The binder covers a mostly helical surface of a C-factor-like protein from Toxicofera, where exposed leucine and tryptophan side chains lie among polar residues and short, partly basic loops. All structures and binding outcomes described here are computer predictions, not laboratory measurements.

Target sequence: MEDFRVRSVLVTGADRGIGLGLVQQFMNLPHPPGLIFATCRHPDGTKGQGRAPPGAHFTPSSSLGPDVTDTESIRGAAQKVREHLKGRGLNLLINNAGIACDTTLDSETAETMRAVYDTNTVGPMRVSQAFFPLLQTAALWSSCPRMSCIKAAIINLSSCFGSLSTLEEWQRKQVVGYRCSKAALNMLTRCQARGYGCWGILCISLHPGGVKTGLDAEEEVLSVASSTQAILQVLARLSTSDNGCFLDWRGQVVPW

Starting design, a 63-residue minibinder: MYERYLRMMEQLKERIEELKEEFEDGDEEEWEKLYEIFQKKLDDLEEKAEEERREEGRRGRRR

Structure prediction before any mutation:
């Protein structure tokens, strides 16, 4: 991790769980980012935790207002981030905000399916679109032709549940709308990799692990710390050949 | 492809114009570095667009 020196990073849904864990892992790097932007769906939810770490310009999530269903909130957040970046651009965007409804084929409704899709797929699309000019700027400053998270990247936190090739844990957990939303996020990632790659912006989908406990499957419960530490190791190694890929926390390819 | 390269050149010009505002107050050396990078990228896109135009001309004529 000594060589992982990203200047600026934005993490959505950073008030708890994997998002907060990612922020903590970035702050614990040998060379922490100079700017860490953490956002939250509940702006007042991180106020007690939102103190800027020494040596970093940590923006409280309440000031970024990342309601992925509100275009004006996202544009306002992008403007504030731009002001902090001082013409250097944003190097790393991590779309982590997401929800799940514990649904089955019988219990899934139009409302639950839409809500999950809005947050897990449309949200990353809107955030990525709003921050794309800043990612372009970061890429512009780099003389290196290779893609990397140090240069400019979009990381979409997806799930193995979004794999069309597999139906991981179907007997224990159907989560139909969630699976559909993550499959759609995977397609969005491929579109982003195709459309943004010409600017040197690396785009991947990443499964963070954390397969929930189940009596009918081999239980693999990752702590937030273990998952986020492994994720940072993956991020440090990403290169041009990873553009448009679906990877897990171990750096292994996940079937689409 | 020709149209895509034209749009990229347009976006690049727009981006650098917006960044010009960021450097108006005394960052002349940094602006010059960024402008050189911009010009190299723009030249590369122009070359790619011209190459695509020649290829479309050979293929896109009525026969």
């Amino acid at each position: 991790m000594e060589d992982f020196r990203v200047r600026s990073v934005l993490v959505t849904g950073a008030d708890r769980g994997i998002g907060l864990g990612l922020v903590q892992q970035f702050m614990n790097l040998p060379h922490p980012p100079g700017l860490i932007f953490a956002t939250c769906r509940h702006p007042d939810g991180t106020k007690g935790q939102g103190r800027a770490p020494p040596g970093a310009h940590f923006t409280p999530s309440s000031s970024l207002g990342p309601d992925v269903t509100d275009t004006e909130s996202i544009r306002g957040a992008a403007q504030k981030v731009r002001e902090h970046l001082k013409g250097r651009g944003l190097n790393l965007l991590i779309n982590n905000a997401g929800i799940a409804c514990d649904t089955t084929l019988d219990s899934e409704t139009a409302e639950t399916m839409r809500a999950v899709y809005d947050t897990n797929t449309v949200g990353p699309m809107r955030v990525s679109q709003a921050f794309f000019p800043l990612l372009q700027t970061a890429a512009l400053w780099s003389s290196c032709p290779r893609m990397s998270c140090i240069k400019a990247a979009i990381i979409n936190l997806s799930s193995c549940f979004g794999s069309l090739s597999t139906l991981e844990e179907w007997q224990r957990k159907q989560v139909v709308g969630y699976r559909c939303s993550k499959a759609a996020l995977n397609m969005l990632t491929r579109c982003q990799a195709r459309g943004y790659g010409c600017w040197g912006i690396l785009c991947i989908s990443l499964h963070p692990g954390g397969v929930k406990t189940g009596l009918d499957a081999e239980e693999e419960v990752l702590s937030v710390a273990s998952s986020t530490q492994a994720i940072l190791q993956v991020l440090a190694r990403l290169s041009t050949s990873d553009n448009g890929c679906f990877l897990d926390w171990r750096g292994q390819v996940v079937p689409w | 492809m020709y149209e895509r390269y034209l749009r990229m050149m347009e976006q690049l010009k727009e981006r650098i114009e917006e960044l010009k505002e960021e450097f108006e107050d005394g960052d002349e050396e940094e602006w010059e570095k960024l402008y050189e990078i911009f010009q190299k990228k723009l030249d590369d896109l122009e070359e790619k667009a011209e190459e695509e135009r020649r290829e479309e001309g050979r293929r896109g004529r009525r026969r």

The binder's first helix runs from M8 and L12, beside target W199, to E22 and F23, near target R82 and G87. Its second helix sets L34 and I37 against target L140. Each variant is built on and compared with the template, meaning the best design so far.

The first variant, R15→Y, replaces a first-helix arginine that rests on target P133 and hydrogen-bonds to Q136. Predicted affinity falls sharply. The model cannot place this binder with confidence, so its contacts are unknown, but a rigid ring may fit poorly where a flexible chain lay along the target helix.

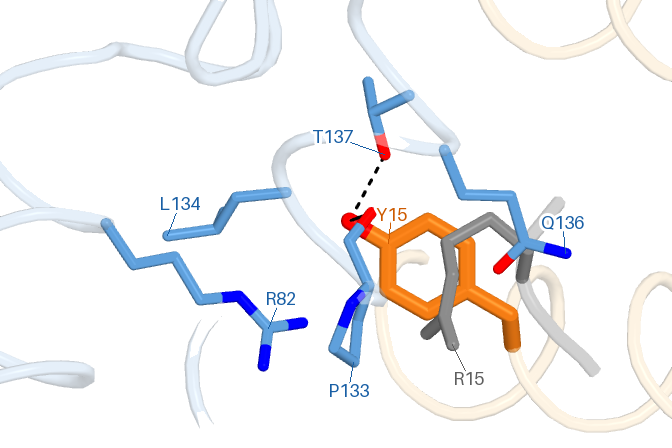
R15→Y near target R82, P133, Q136 and T137, with the old side chain gray, the new one orange and target residues blue. The close-ups each come from a single predicted structure, whose polar contacts are dashed; the text follows the consensus of the predictions, so the two can differ.

In the second helix, I37→W changes an isoleucine that leans on target L140. The variant ranks lower, again without a reliable binding position. The indole may be too large for this edge of the interface.

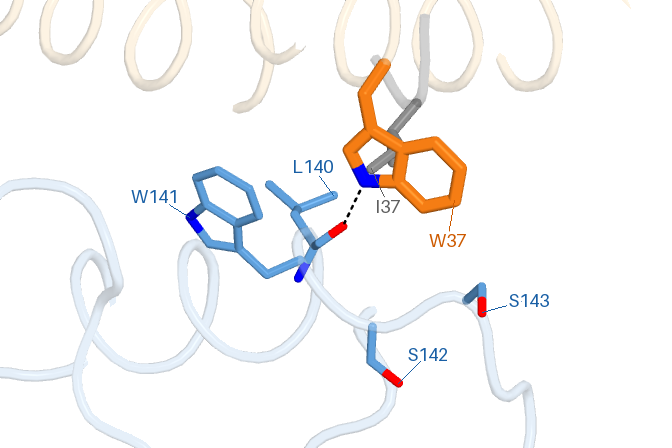
I37→W beside target L140, W141, S142 and S143.

I37→N puts a small amide in place of the same isoleucine and its contact with L140. Predicted affinity rises steeply, and this becomes the template. N37 hydrogen-bonds to the backbone of target L140 and W141 and touches S143. Elsewhere, binder E18 forms a salt bridge with R82, E30 meets W141, and K41 hydrogen-bonds to the backbone of C198. The target helix gives way to a loop here, and the likely explanation is that asparagine satisfies exposed backbone groups that neither isoleucine nor tryptophan suits.

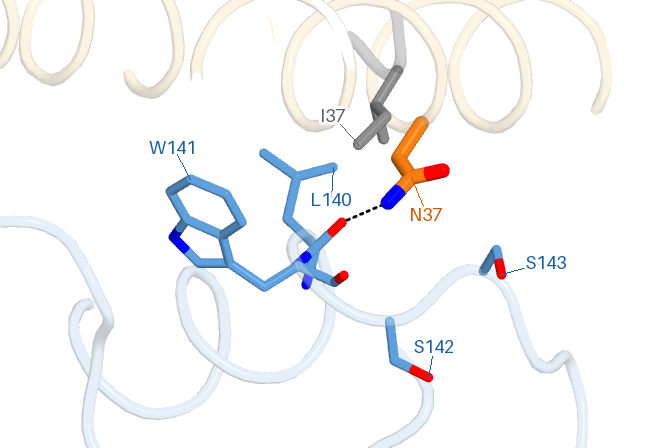
I37→N beside target L140, W141, S142 and S143.

One turn away, L34→I alters the leucine lying across target L140 and W141. It ranks lower. Isoleucine keeps both partners, and binder E22 even gains a hydrogen bond to the backbone of G87, so the contacts do not explain the drop. Branching next to the backbone may worsen the fit or weaken the helix.

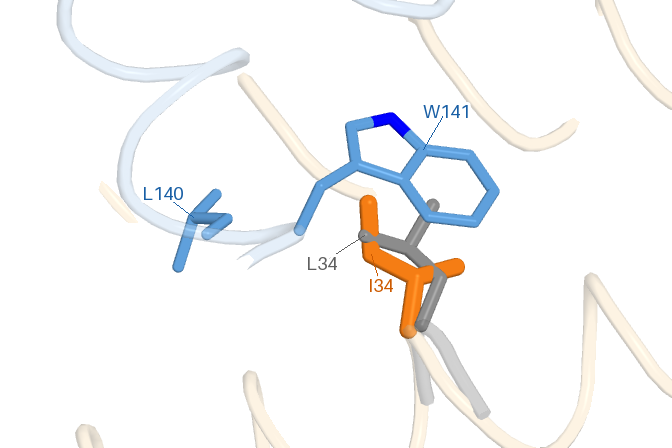
L34→I against target L140 and W141.

The next variant pairs R15→L with E22→D. In the template, R15 touches P133 and hydrogen-bonds to Q136 but also sits near the like-charged target R82, with which E22 forms a salt bridge. The pair ranks higher, and both mutations are carried forward. L15 lies against P133 and Q136, while D22 keeps the salt bridge and adds contact with G87. Binder N37 now touches L140, and E18 trades its salt bridge for a backbone hydrogen bond with R82, while Q11 loses its hydrogen bond to Q136 and L19 leaves G87. Relief of charge repulsion is a plausible cause, as is a closer fit by the shorter acid, but neither mutation is tried alone.

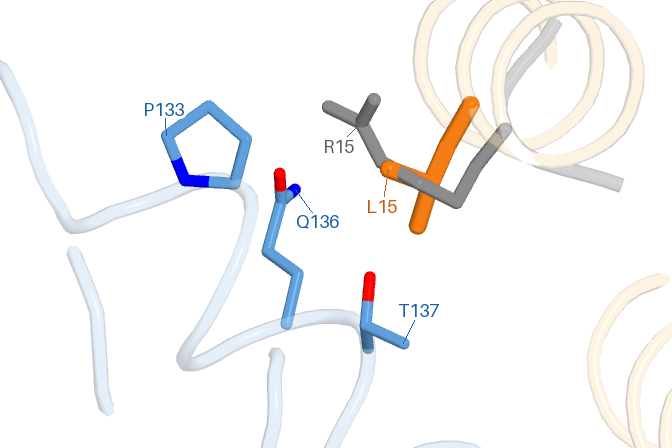
R15→L beside target P133, Q136 and T137.

E3→Q, near the binder's N-terminus, comes with G26→S in the loop between its helices. Neither original residue has a lasting contact with the target. Predicted affinity holds about level, and the template stays. The replacements also remain clear of the target, which probably accounts for the indifference.

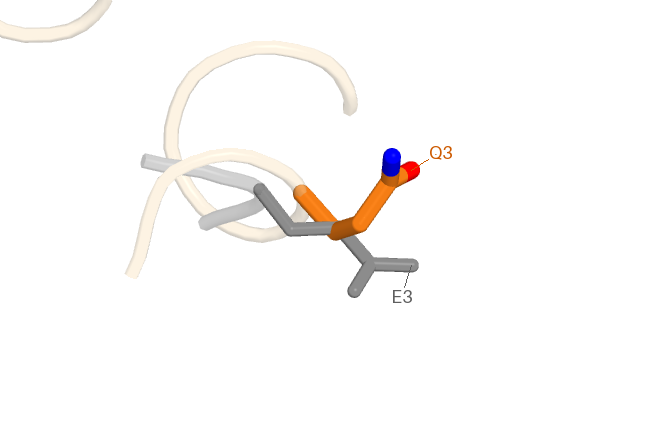
E3→Q, with no target residue close enough to be drawn.

R63→Q removes the charged side chain at the binder's C-terminus, also away from the interface. The ranking is essentially unchanged, and the mutation is not kept. Glutamine finds no partner either, so this end of the chain seems to matter little.

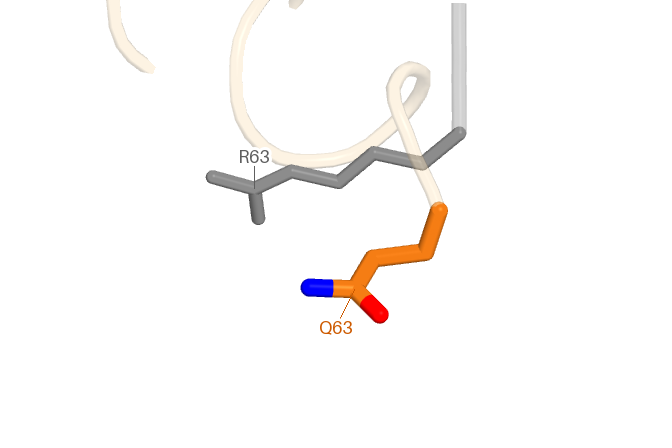
R63→Q, with no target residue near enough to show.

E18→F and F23→M together change the glutamate that has a backbone hydrogen bond with target R82 and the phenylalanine that meets G87 and W141. This variant ranks far lower. F18 lies against R82 without the hydrogen bond, M23 touches only W141, and D22 loses G87. Both mutations remove an interaction, and this result alone cannot divide the cost between them.

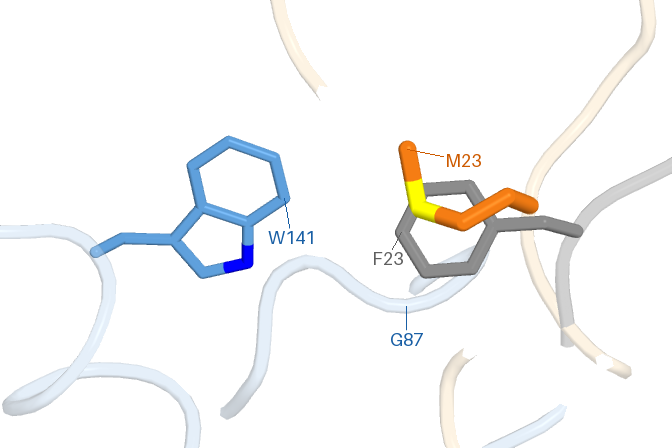
F23→M near target G87 and W141.

F23→M by itself takes the same ring away from G87 and W141. Predicted affinity falls, though less than with the pair, suggesting that E18→F adds a penalty of its own. M23 again keeps only W141, and the E18–R82 and D22–G87 contacts disappear. Binder L12, L19 and E30 gain contacts with L140, G87 and W141 respectively, without making up the loss. A flat aromatic ring probably fills the space between the target's loop and its tryptophan better than a flexible thioether does.

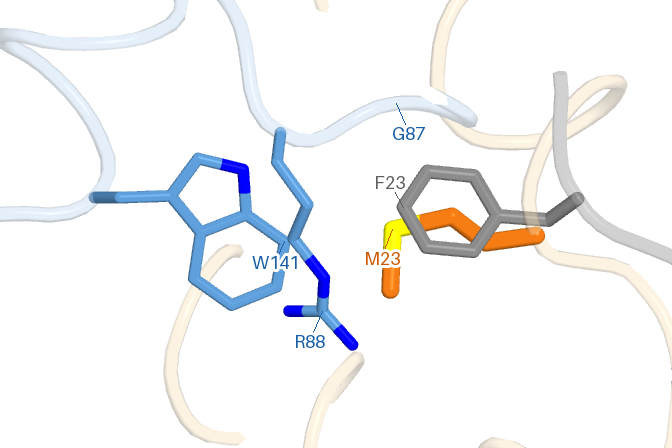
F23→M near target G87, R88 and W141.

E18→Q neutralizes the glutamate hydrogen-bonded to R82 while keeping its size. The variant ranks below the template. Q18 only grazes R82, and D22 and F23 both leave G87, although L19 reaches G87 and E30 reaches W141. A negative charge near this arginine appears useful even without a direct salt bridge, which also fits the phenylalanine result.

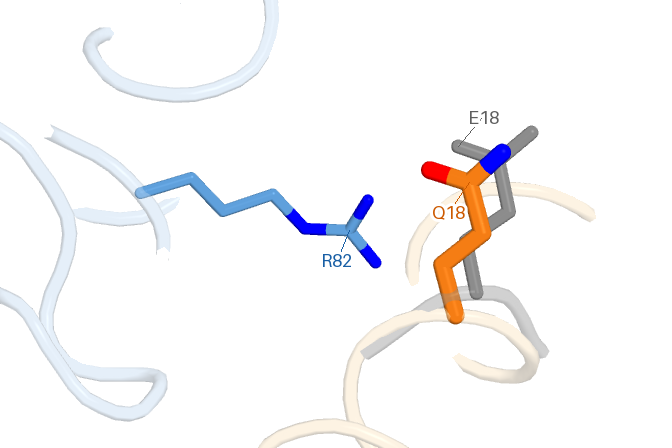
E18→Q beside target R82.

D22→M replaces the aspartate that pairs with target R82 and touches G87. Predicted affinity drops. Methionine settles against K86 and G87, but the salt bridge is gone, as is the hydrogen bond from E18 to R82. Nonpolar contact seems a poor exchange for charge pairing on this basic patch.

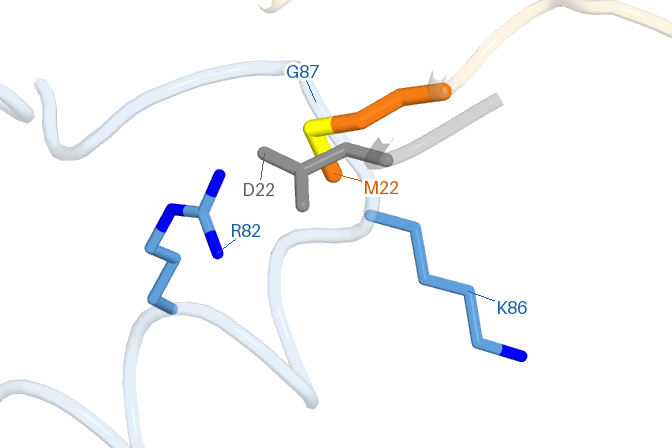
D22→M among target R82, K86 and G87.

Another variant combines E18→Q, at the R82 contact, with R61→Y, late in the second helix where the arginine has no steady target partner. It ranks lower. Q18 rests on R82 without the hydrogen bond, and Y61 stays off the target. Binder R4 gains a hydrogen bond to the backbone of G195, and L19 touches G87. The result resembles E18→Q alone, so the lost negative charge is the likelier cause.

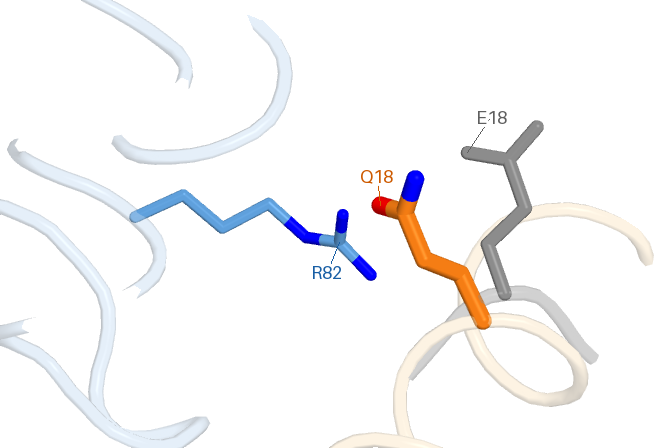
E18→Q next to target R82.

M8→A and L15→Y alter the methionine covering target C198 and W199 and the leucine against P133 and Q136. Predicted affinity falls a long way. A8 retains only W199 and Y15 only P133. In addition, Q11 leaves W199, D22 leaves G87, and N37 loses its hydrogen bond to W141. Tyrosine at 15 has fared badly before, but alanine may also leave a gap, and the two effects cannot be separated.

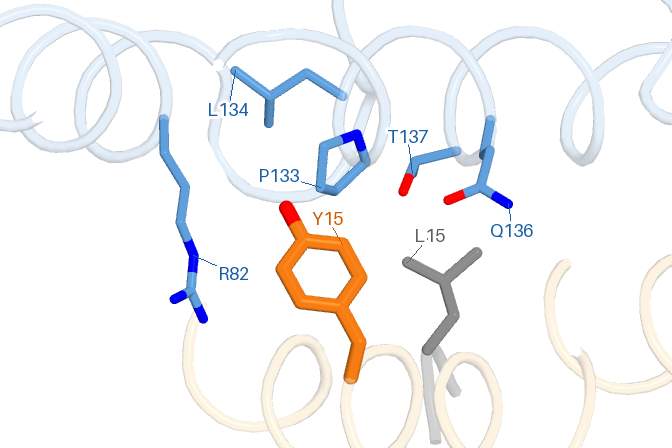
L15→Y near target R82, P133, Q136 and T137.

L19→V shortens a first-helix leucine that touches target T137. The variant ranks higher and becomes the template. V19 contacts both G87 and T137, binder L12 reaches L140, E30 meets W141, and F23 shifts from G87 to R88. The smaller side chain may let the helix seat more snugly. The E18–R82 hydrogen bond and the D22–G87 contact are lost, so neither seems essential in itself.

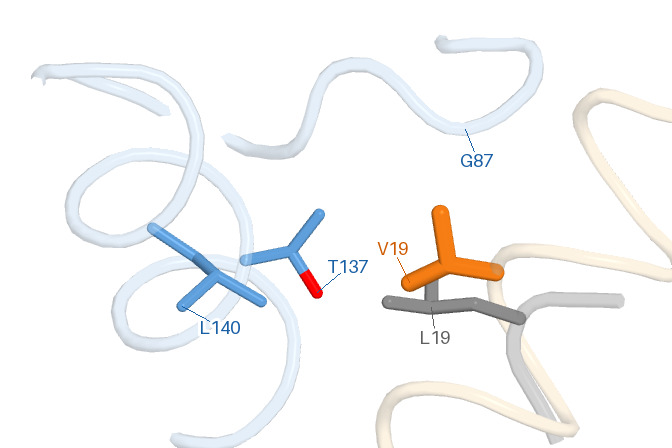
L19→V among target G87, T137 and L140.

In the second helix, F38→Q swaps a ring lying against target L140 for a polar amide. Predicted affinity plunges. Q38 hardly reaches L140, which probably leaves that leucine less well covered and may loosen the packing between the binder's helices. The amide that suits position 37 is not favored one residue along.

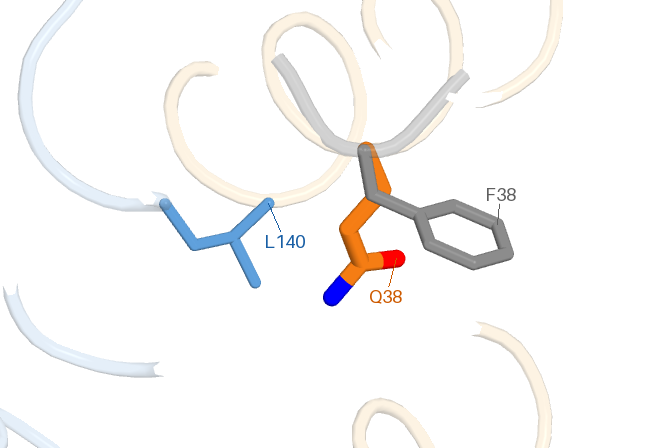
F38→Q beside target L140.

E21→T changes a glutamate that only brushes target R82. It ranks about level with the template and is not adopted. Threonine makes no lasting contact, so this acid appears too peripheral to contribute as those at 18 and 22 do.

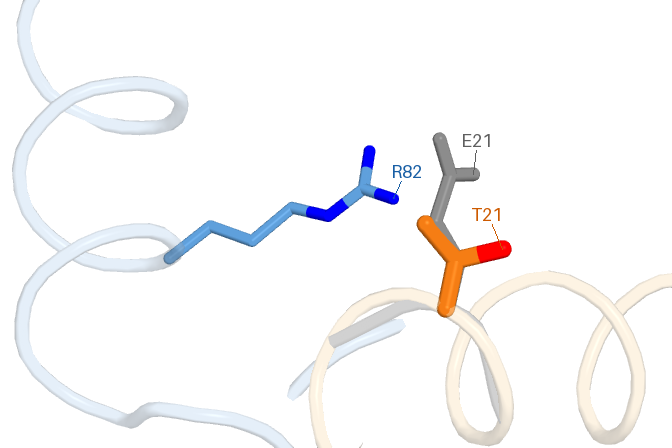
E21→T near target R82.

E28→Q neutralizes a glutamate early in the second helix that has no regular contact with the target. The variant ranks far lower, and the model finds no dependable placement for it. Contacts offer no explanation, and an effect on helix stability or overall charge is only a guess.

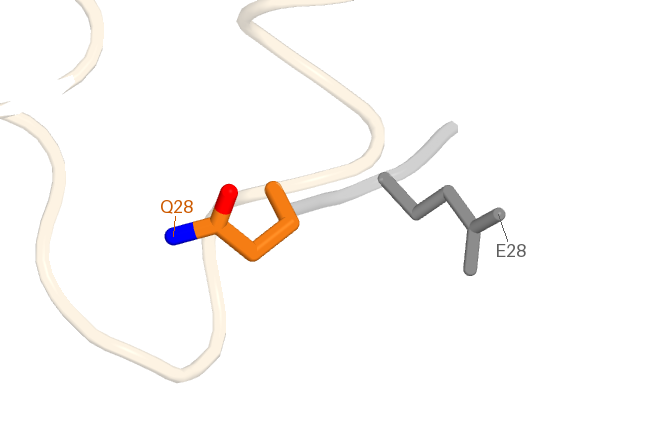
E28→Q, with no target residue within drawing range.

The best design overall carries R15→L, L19→V, E22→D and I37→N. It ranks far above the starting design, and its interface is predicted with confidence.

Final design: MYERYLRMMEQLKELIEEVKEDFEDGDEEEWEKLYENFQKKLDDLEEKAEEERREEGRRGRRR

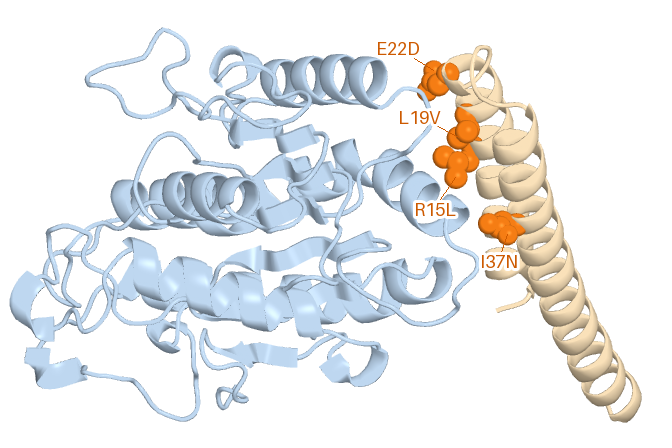
The final complex, with the target pale blue, the binder pale orange and the side chains that differ from the start as orange spheres.

The predictions favor a binder that surrounds target L140 and W141 with well-fitted nonpolar side chains: leucine at binder positions 12 and 34, and phenylalanine at 23 and 38. At the rim of that patch they favor asparagine at 37, hydrogen-bonding to the target backbone. Along the target helix bearing P133 and T137, compact aliphatic residues do best, with valine at 19 and leucine at 15, though the latter's gain is shared with E22→D.

The basic side of the site calls for acids, with D22 paired to R82, E18 nearby and E30 paired to R88. At the other end, binder M8, Q11 and L12 cover W199, while R4 and K41 hydrogen-bond to the backbone of G195 and C198. These contacts and E30 are supported by the modelled structure, not by single mutations.

The predictions argue against large rings at 15 or 37, isoleucine at 34, replacing the phenylalanines at 23 or 38, and removing the charge at 18 or 22. The mutations tried at 3, 21, 26 and 63 make little difference, but E28 is best retained even though it lies off the interface.